# Mutating a nanobody against a bacterial DUF1454 domain-containing protein

Target sequence: MNAVKKTALAALTAGCTLLPVTPVAAGDAVLIPIPCPPETLWLQADAPAFGITIPVMREQFNRNNPSLPLREYKVVASNDITASYLRAATRISPYIYSSAILERDSEKIKSLQLTLLPGADSAAEKTNRALMLAYIKALIIQFEPTLNKNNIDAALSRALATDFKTGTYASQFGALRYLLVVDDKNGVTFAIEPIKLSLSNSDTAQ

Starting nanobody, numbered sequentially like the target: QVQLVESGGGLVQAGGSLRLSCAASGSISSINSMGWYRQAPGKQRELVAAIFSGGSTQYADSVKGRFTLSRDNAKNTVYLQMNSLKPEDTAVYYCNVLFYAGYWGQGTQVTVSS

A model of the two together, with the target as the first chain:
Amino acid sequence: MNAVKKTALAALTAGCTLLPVTPVAAGDAVLIPIPCPPETLWLQADAPAFGITIPVMREQFNRNNPSLPLREYKVVASNDITASYLRAATRISPYIYSSAILERDSEKIKSLQLTLLPGADSAAEKTNRALMLAYIKALIIQFEPTLNKNNIDAALSRALATDFKTGTYASQFGALRYLLVVDDKNGVTFAIEPIKLSLSNSDTAQ
Amino acid sequence: QVQLVESGGGLVQAGGSLRLSCAASGSISSINSMGWYRQAPGKQRELVAAIFSGGSTQYADSVKGRFTLSRDNAKNTVYLQMNSLKPEDTAVYYCNVLFYAGYWGQGTQVTVSS
Repeated sequence: MNAVKKTALAALTAGCTLLPVTPVAAGDAVLIPIPCPPETLWLQADAPAFGITIPVMREQFNRNNPSLPLREYKVVASNDITASYLRAATRISPYIYSSAILERDSEKIKSLQLTLLPGADSAAEKTNRALMLAYIKALIIQFEPTLNKNNIDAALSRALATDFKTGTYASQFGALRYLLVVDDKNGVTFAIEPIKLSLSNSDTAQ
Repeated sequence: QVQLVESGGGLVQAGGSLRLSCAASGSISSINSMGWYRQAPGKQRELVAAIFSGGSTQYADSVKGRFTLSRDNAKNTVYLQMNSLKPEDTAVYYCNVLFYAGYWGQGTQVTVSS
């Protein structure tokens, strides 16, 4: 009786469209709730990927961030679950891991993720949260090296001051999409993802 | 839907052994990559053992040499053999698809008395 009822029932949501964000003079990166599961963004056949693979990203990241190492990523999901992509992951600590969604053939990165496992408010959890934030900042710098670091710090400080409810939140900050997935049972996942650009987006603000 | 069921927990004296089982059903087509996690009251959930799709395993330093992870593909089940148990191993133990935050079950309680 109880064994069958543990699975979360995901409600189907309407198609996920992130509205264009008009640049604001304050440069304010605000995470806005979106109504769709985060996987719908990379499951589309034309979803973009970064131009790099995990080994290339990892080597660059570790060289630039020797105090924040990323170990080798290993494939963690079978082909039956992910027909158009692969999932790979690596442990950062017992409480934090990184995962990646990869194009099946080229293994280029479609989504690079960090997850903080759920826990109680304690001194240990504050330390683990600080480590997660250090990795988040280092990843943003890695993928958007032209961003002003003070703006990154301001955005992270605003996120820390925000009491996010369970849900999926998105922001387009700089040239990329950033996601925050908050779930009391699964913890907190941060993702950095490329966006598909079009000629209309490059010409005018619409 | 995906269903993961943990079993095999119980009360055991320090130095004893337990074997945990994780059975998967539903939309998980195979248990190629699974992790065992634990969470003690007031503590953060931690990954203690992992088996990858190629069959290799990793263990947290706190359990290396004492815990052994294995897989039975015919039964769609992974096992965690826990030997030389310590009071510090007391926790609710969970299995999940490795490094994926989606399919948490109720877990199985392990209590190690001193």

All structures and outcomes here were computed, not measured in an experiment.

## Trial 1

Three binder mutations came together: N to T at position 32, S to I at 53 and F to D at 99. Predicted binding was far weaker than for the starting design, with no reliable pose. In the starting binder, N32 (CDR1) and S53 (CDR2) only grazed the target, whereas F99 (CDR3) lay against target V76, A89, T90, R91 and Y97.

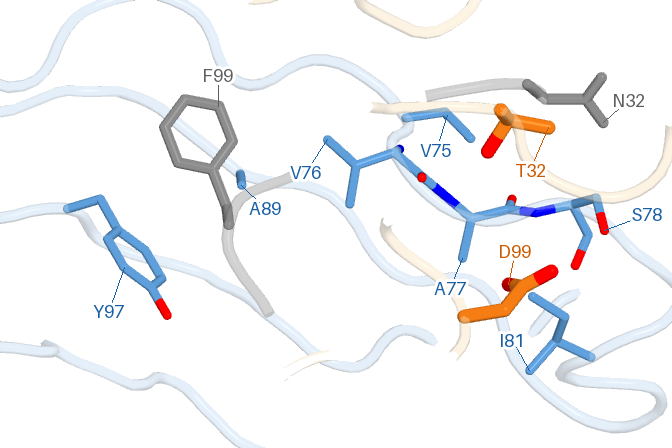
N to T at 32 and F to D at 99, overlaid on the earlier pose near target V76, S78 and Y97, with old side chains gray, new ones orange and target residues blue. Only one of the repeated predictions is pictured each time, with dashes for its possible hydrogen bonds; the text follows the consensus of the predictions, so the two can differ.

## Trial 2

S to I at position 53 and F to D at 99 were combined with G to R at 54. The modelled interface became much weaker, again without a dependable pose. Binder G54 had no consistent contact to lose, so the shared mutations were the likelier suspects.

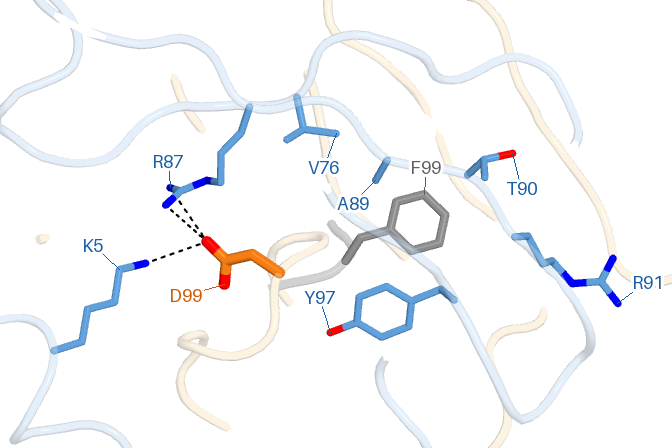
F to D at 99, with target V76, R87, R91 and Y97.

## Trial 3

With Q to A at position 58, F to V at 99 and A to R at 101, the binder was predicted to bind far worse and could not be placed reliably. Binder Q58 had only brushed target K74, but F99 had packed broadly and the A101 backbone had hydrogen-bonded to target N186. No single mutation could be blamed.

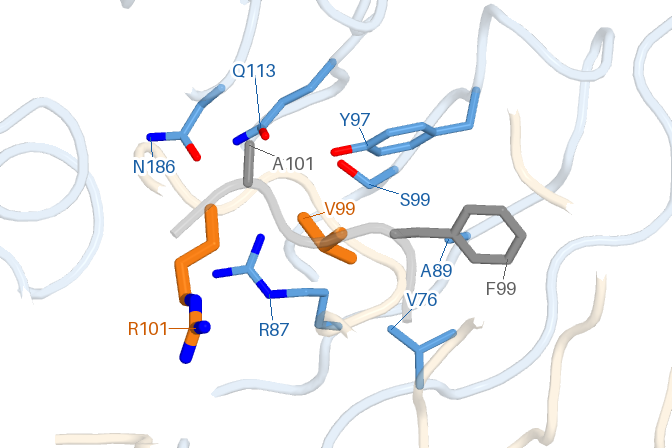
F to V at 99 and A to R at 101, overlaid on the earlier pose near target V76, Y97 and N186.

## Trial 4

F to D at position 99, alone, made predicted binding far worse and left no trustworthy pose. In this design the ring apparently supplied packing around target V76, A89 and Y97 that a small charged side chain could not replace.

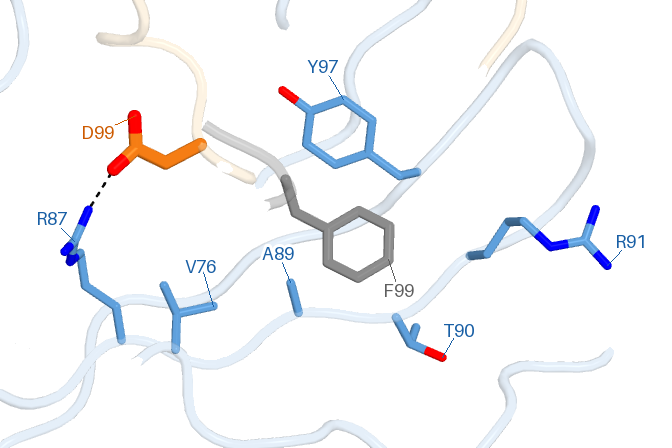
F to D at 99, with target V76, A89, R91 and Y97.

## Trial 5

The mutations were S to K at position 29, F to W at 52 and Q to R at 58. Predicted binding fell far below the starting design's, and the pose was uncertain. Binder S29 had no lasting contact, while F52 had rested against target K74. A larger ring may have crowded that spot, or R58 may have been repelled by nearby target R71 and R91.

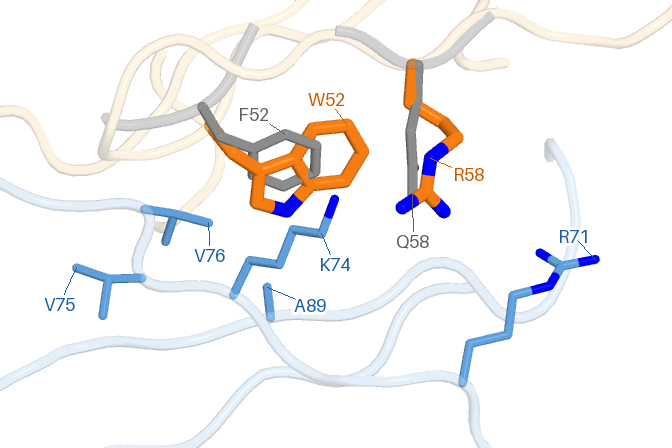
F to W at 52 and Q to R at 58, overlaid on the earlier pose near target R71, K74 and V76.

## Trial 6

Under N to T at position 32, G to R at 54 and Q to D at 58, the modelled interface became stronger, making this the best design so far. Binder T32 only skimmed target V76 and R54 found no stable partner, but D58 formed salt bridges with target R71 and R91. That charge pairing was a plausible cause, though this trial did not isolate it.

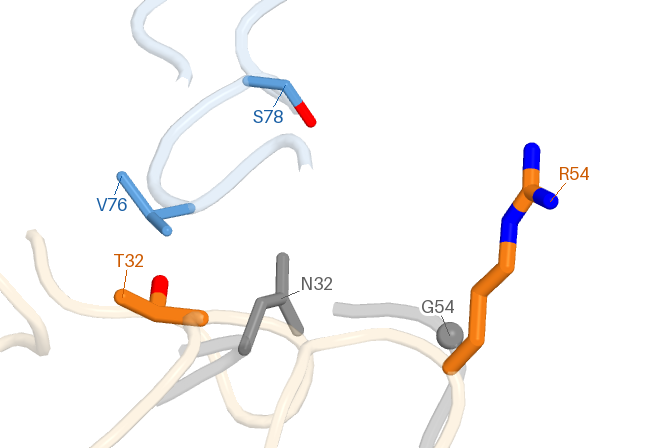
N to T at 32 and G to R at 54, with target V76 and S78.

## Trial 7

With G to S at position 102, the binder was expected to bind about equally well, and the mutation was not kept. This CDR3 position lost its backbone hydrogen bond to target N186, and binder A101 stopped packing there, apparently at little cost.

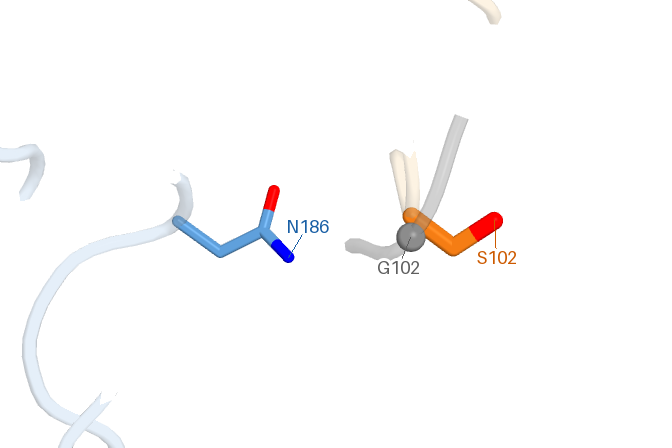
G to S at 102, beside target N186.

## Trial 8

D to P at position 58 made predicted binding far worse than for the best design so far, with no credible pose. Proline could not form the salt bridges to target R71 and R91, and may also have strained the binder's backbone.

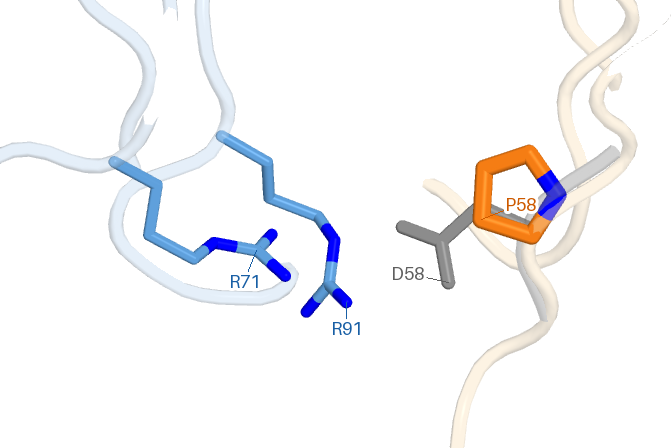
D to P at 58, overlaid on the earlier pose near target R71 and R91.

## Trial 9

Predicted binding for S to E at position 53 was stronger, and this became the best design so far. Serine had hardly reached target V75. Glutamate lay along target V75, A77 and S78 and hydrogen-bonded to the backbone and side chain of S78, so its length and polar tip probably both helped. Binder S33 also regained a hydrogen bond to the target V76 backbone, although A101 lost its packing against target N186.

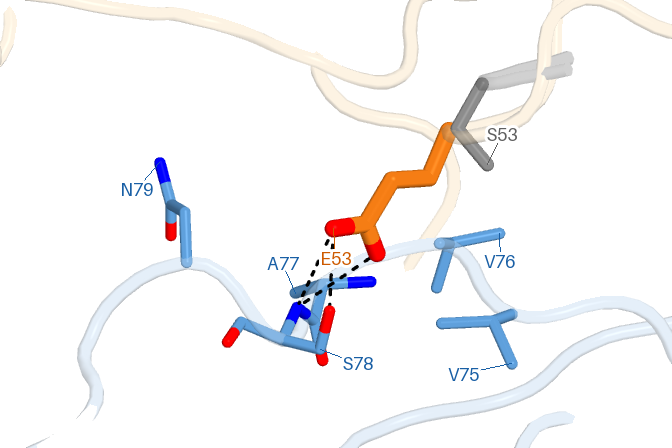
S to E at 53, with target V75, A77 and S78.

## Trial 10

Under F to M at position 52, the computed interface became much weaker. Phenylalanine had covered target K74 and V76, whereas methionine only grazed V76. Binder S33 lost its hydrogen bond and E53 its packing against target V75, suggesting that the rigid ring also steadied its neighbours.

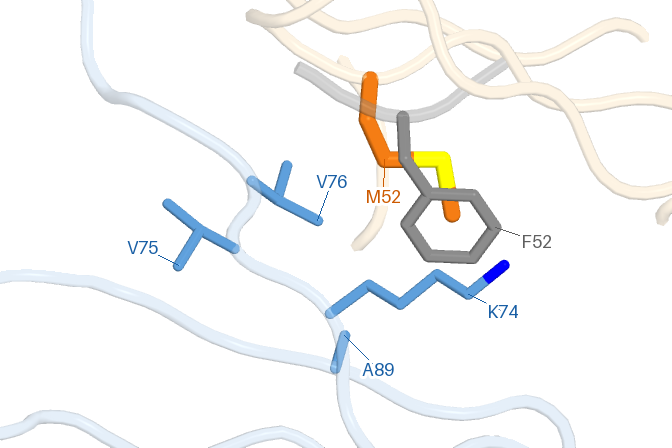
F to M at 52, with target K74, V75 and V76.

## Trial 11

With G to L at position 102, the binder was predicted to bind worse. Both residues made only marginal contact with target N186 in this comparison, so the contacts did not explain the decline.

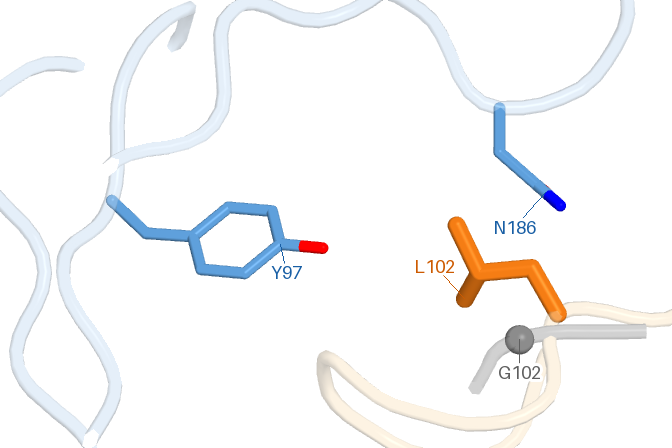
G to L at 102, with target Y97 and N186.

## Trial 12

S to N at position 30, R to G at 54 and D to Q at 58 together made predicted binding far worse. Binder position 30 lost a faint contact with target N79, and 54 remained unengaged. Neutral Q58 gave up the salt bridges, probably the main loss, while binder S33 and E53 lost hydrogen bonds to the target backbone.

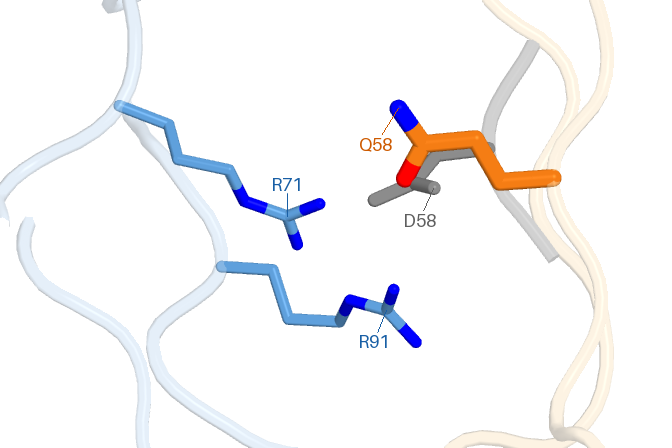
D to Q at 58, with target R71 and R91.

## Trial 13

Predicted binding for F to S at position 52 was far below that of the best design so far, and no reliable pose emerged. Serine was presumably too small and polar to cover target K74 and V76 as the ring had.

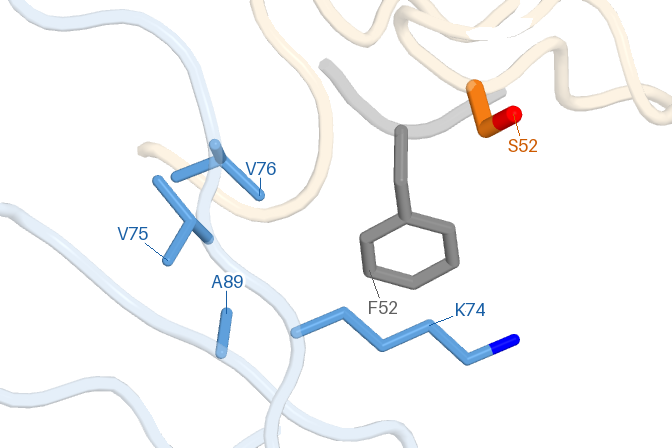
F to S at 52, with target K74, V75 and V76.

## Trial 14

Under D to S at position 58, the modelled interface became much weaker. Serine scarcely reached target R91 and replaced neither salt bridge. As a lone mutation to a small neutral residue, it supported the inference that the negative charge mattered.

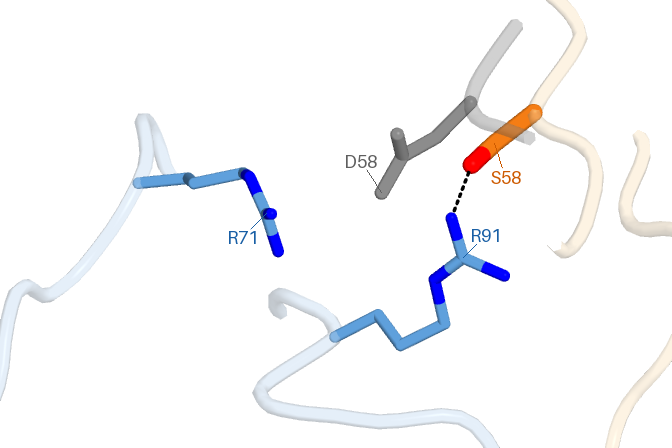
D to S at 58, with target R71 and R91.

## Trial 15

With F to D at position 99, the binder was predicted to bind far better, and this became the best design so far. Before the mutation, F99 lay against target A77 and R87, away from its starting site. Aspartate formed a salt bridge with R87 and, through its backbone, a hydrogen bond to target Y97. Binder S56, L98 and Y100 gained contacts with target K74, Y97 and N186, respectively.

The same mutation had fared badly in trial 4. The changes since retained at positions 32, 53, 54 and 58 had probably anchored the binder differently, making the ring dispensable and putting R87 within reach.

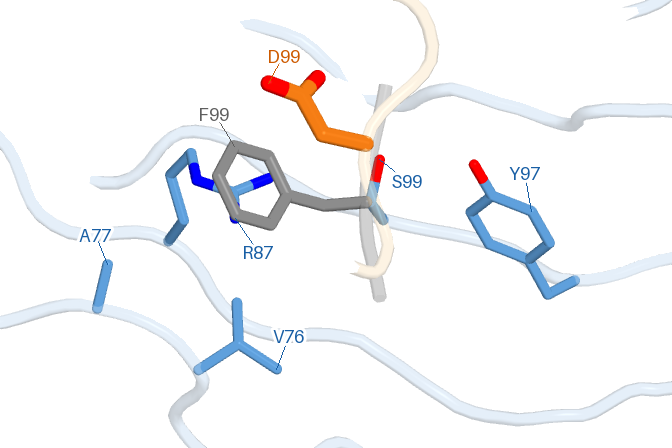
F to D at 99, with target A77, R87 and Y97.

## Trial 16

S to P at position 33 made predicted binding far worse and was not kept. Binder S33 had packed against target V76 and hydrogen-bonded to its backbone, whereas proline, which has no hydrogen-bond donor, made no lasting contact. Neighbouring residues found new packing, but binder E53 lost its hydrogen bonds to target S78, suggesting that the loops had shifted.

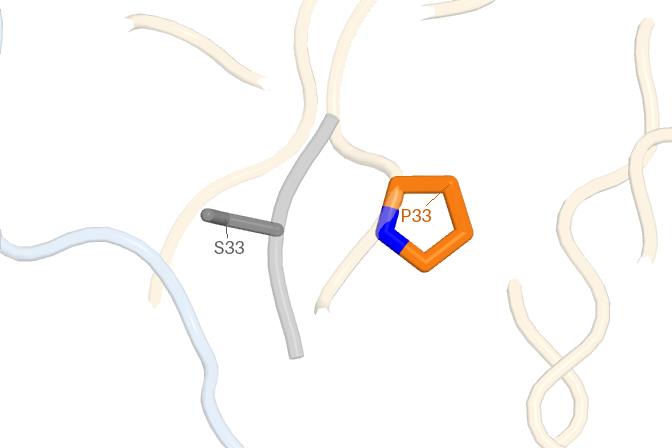
S to P at 33, with the old binder overlaid on the new pose and no target residue close enough to draw.

## The final design and what the target favors

The best design overall came from trial 15, with a confidently modelled interface and far stronger predicted binding than the start. It carried N to T at position 32, S to E at 53, G to R at 54, Q to D at 58 and F to D at 99.

Final sequence: QVQLVESGGGLVQAGGSLRLSCAASGSISSITSMGWYRQAPGKQRELVAAIFERGSTDYADSVKGRFTLSRDNAKNTVYLQMNSLKPEDTAVYYCNVLDYAGYWGQGTQVTVSS

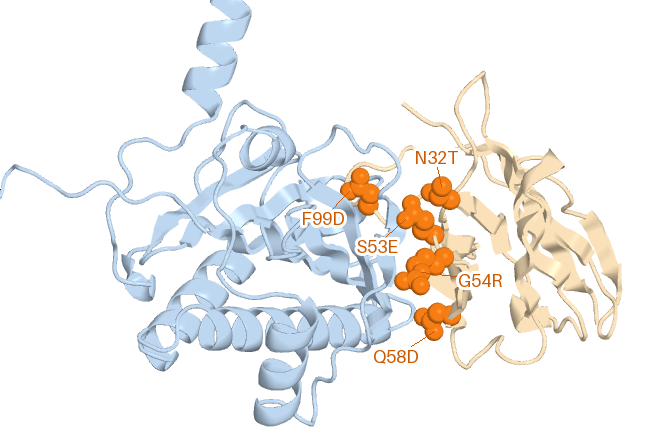
The final complex, with the target pale blue, the binder pale orange and the side chains that differ from the start as orange spheres.

The predictions favored acidic binder residues facing target arginines: D58 for R71 and R91, and D99 for R87, the latter only once the other retained mutations were present. Along target K74 to S78, they favored a phenylalanine ring at binder position 52, a long hydrogen-bonding glutamate at 53 and a small donor, serine, at 33.

Other contacts were never tested by mutation. Binder Y37 and Q44 to L47 held the target around P94, Y95 and L117 to G119, Y100 met target E39, W42 and Q113, and W104 hydrogen-bonded to target K185 and N186.

The predictions argued against removing the charge at binder position 58, replacing the ring at 52, or introducing proline at 33 or a bulky residue such as leucine at 102.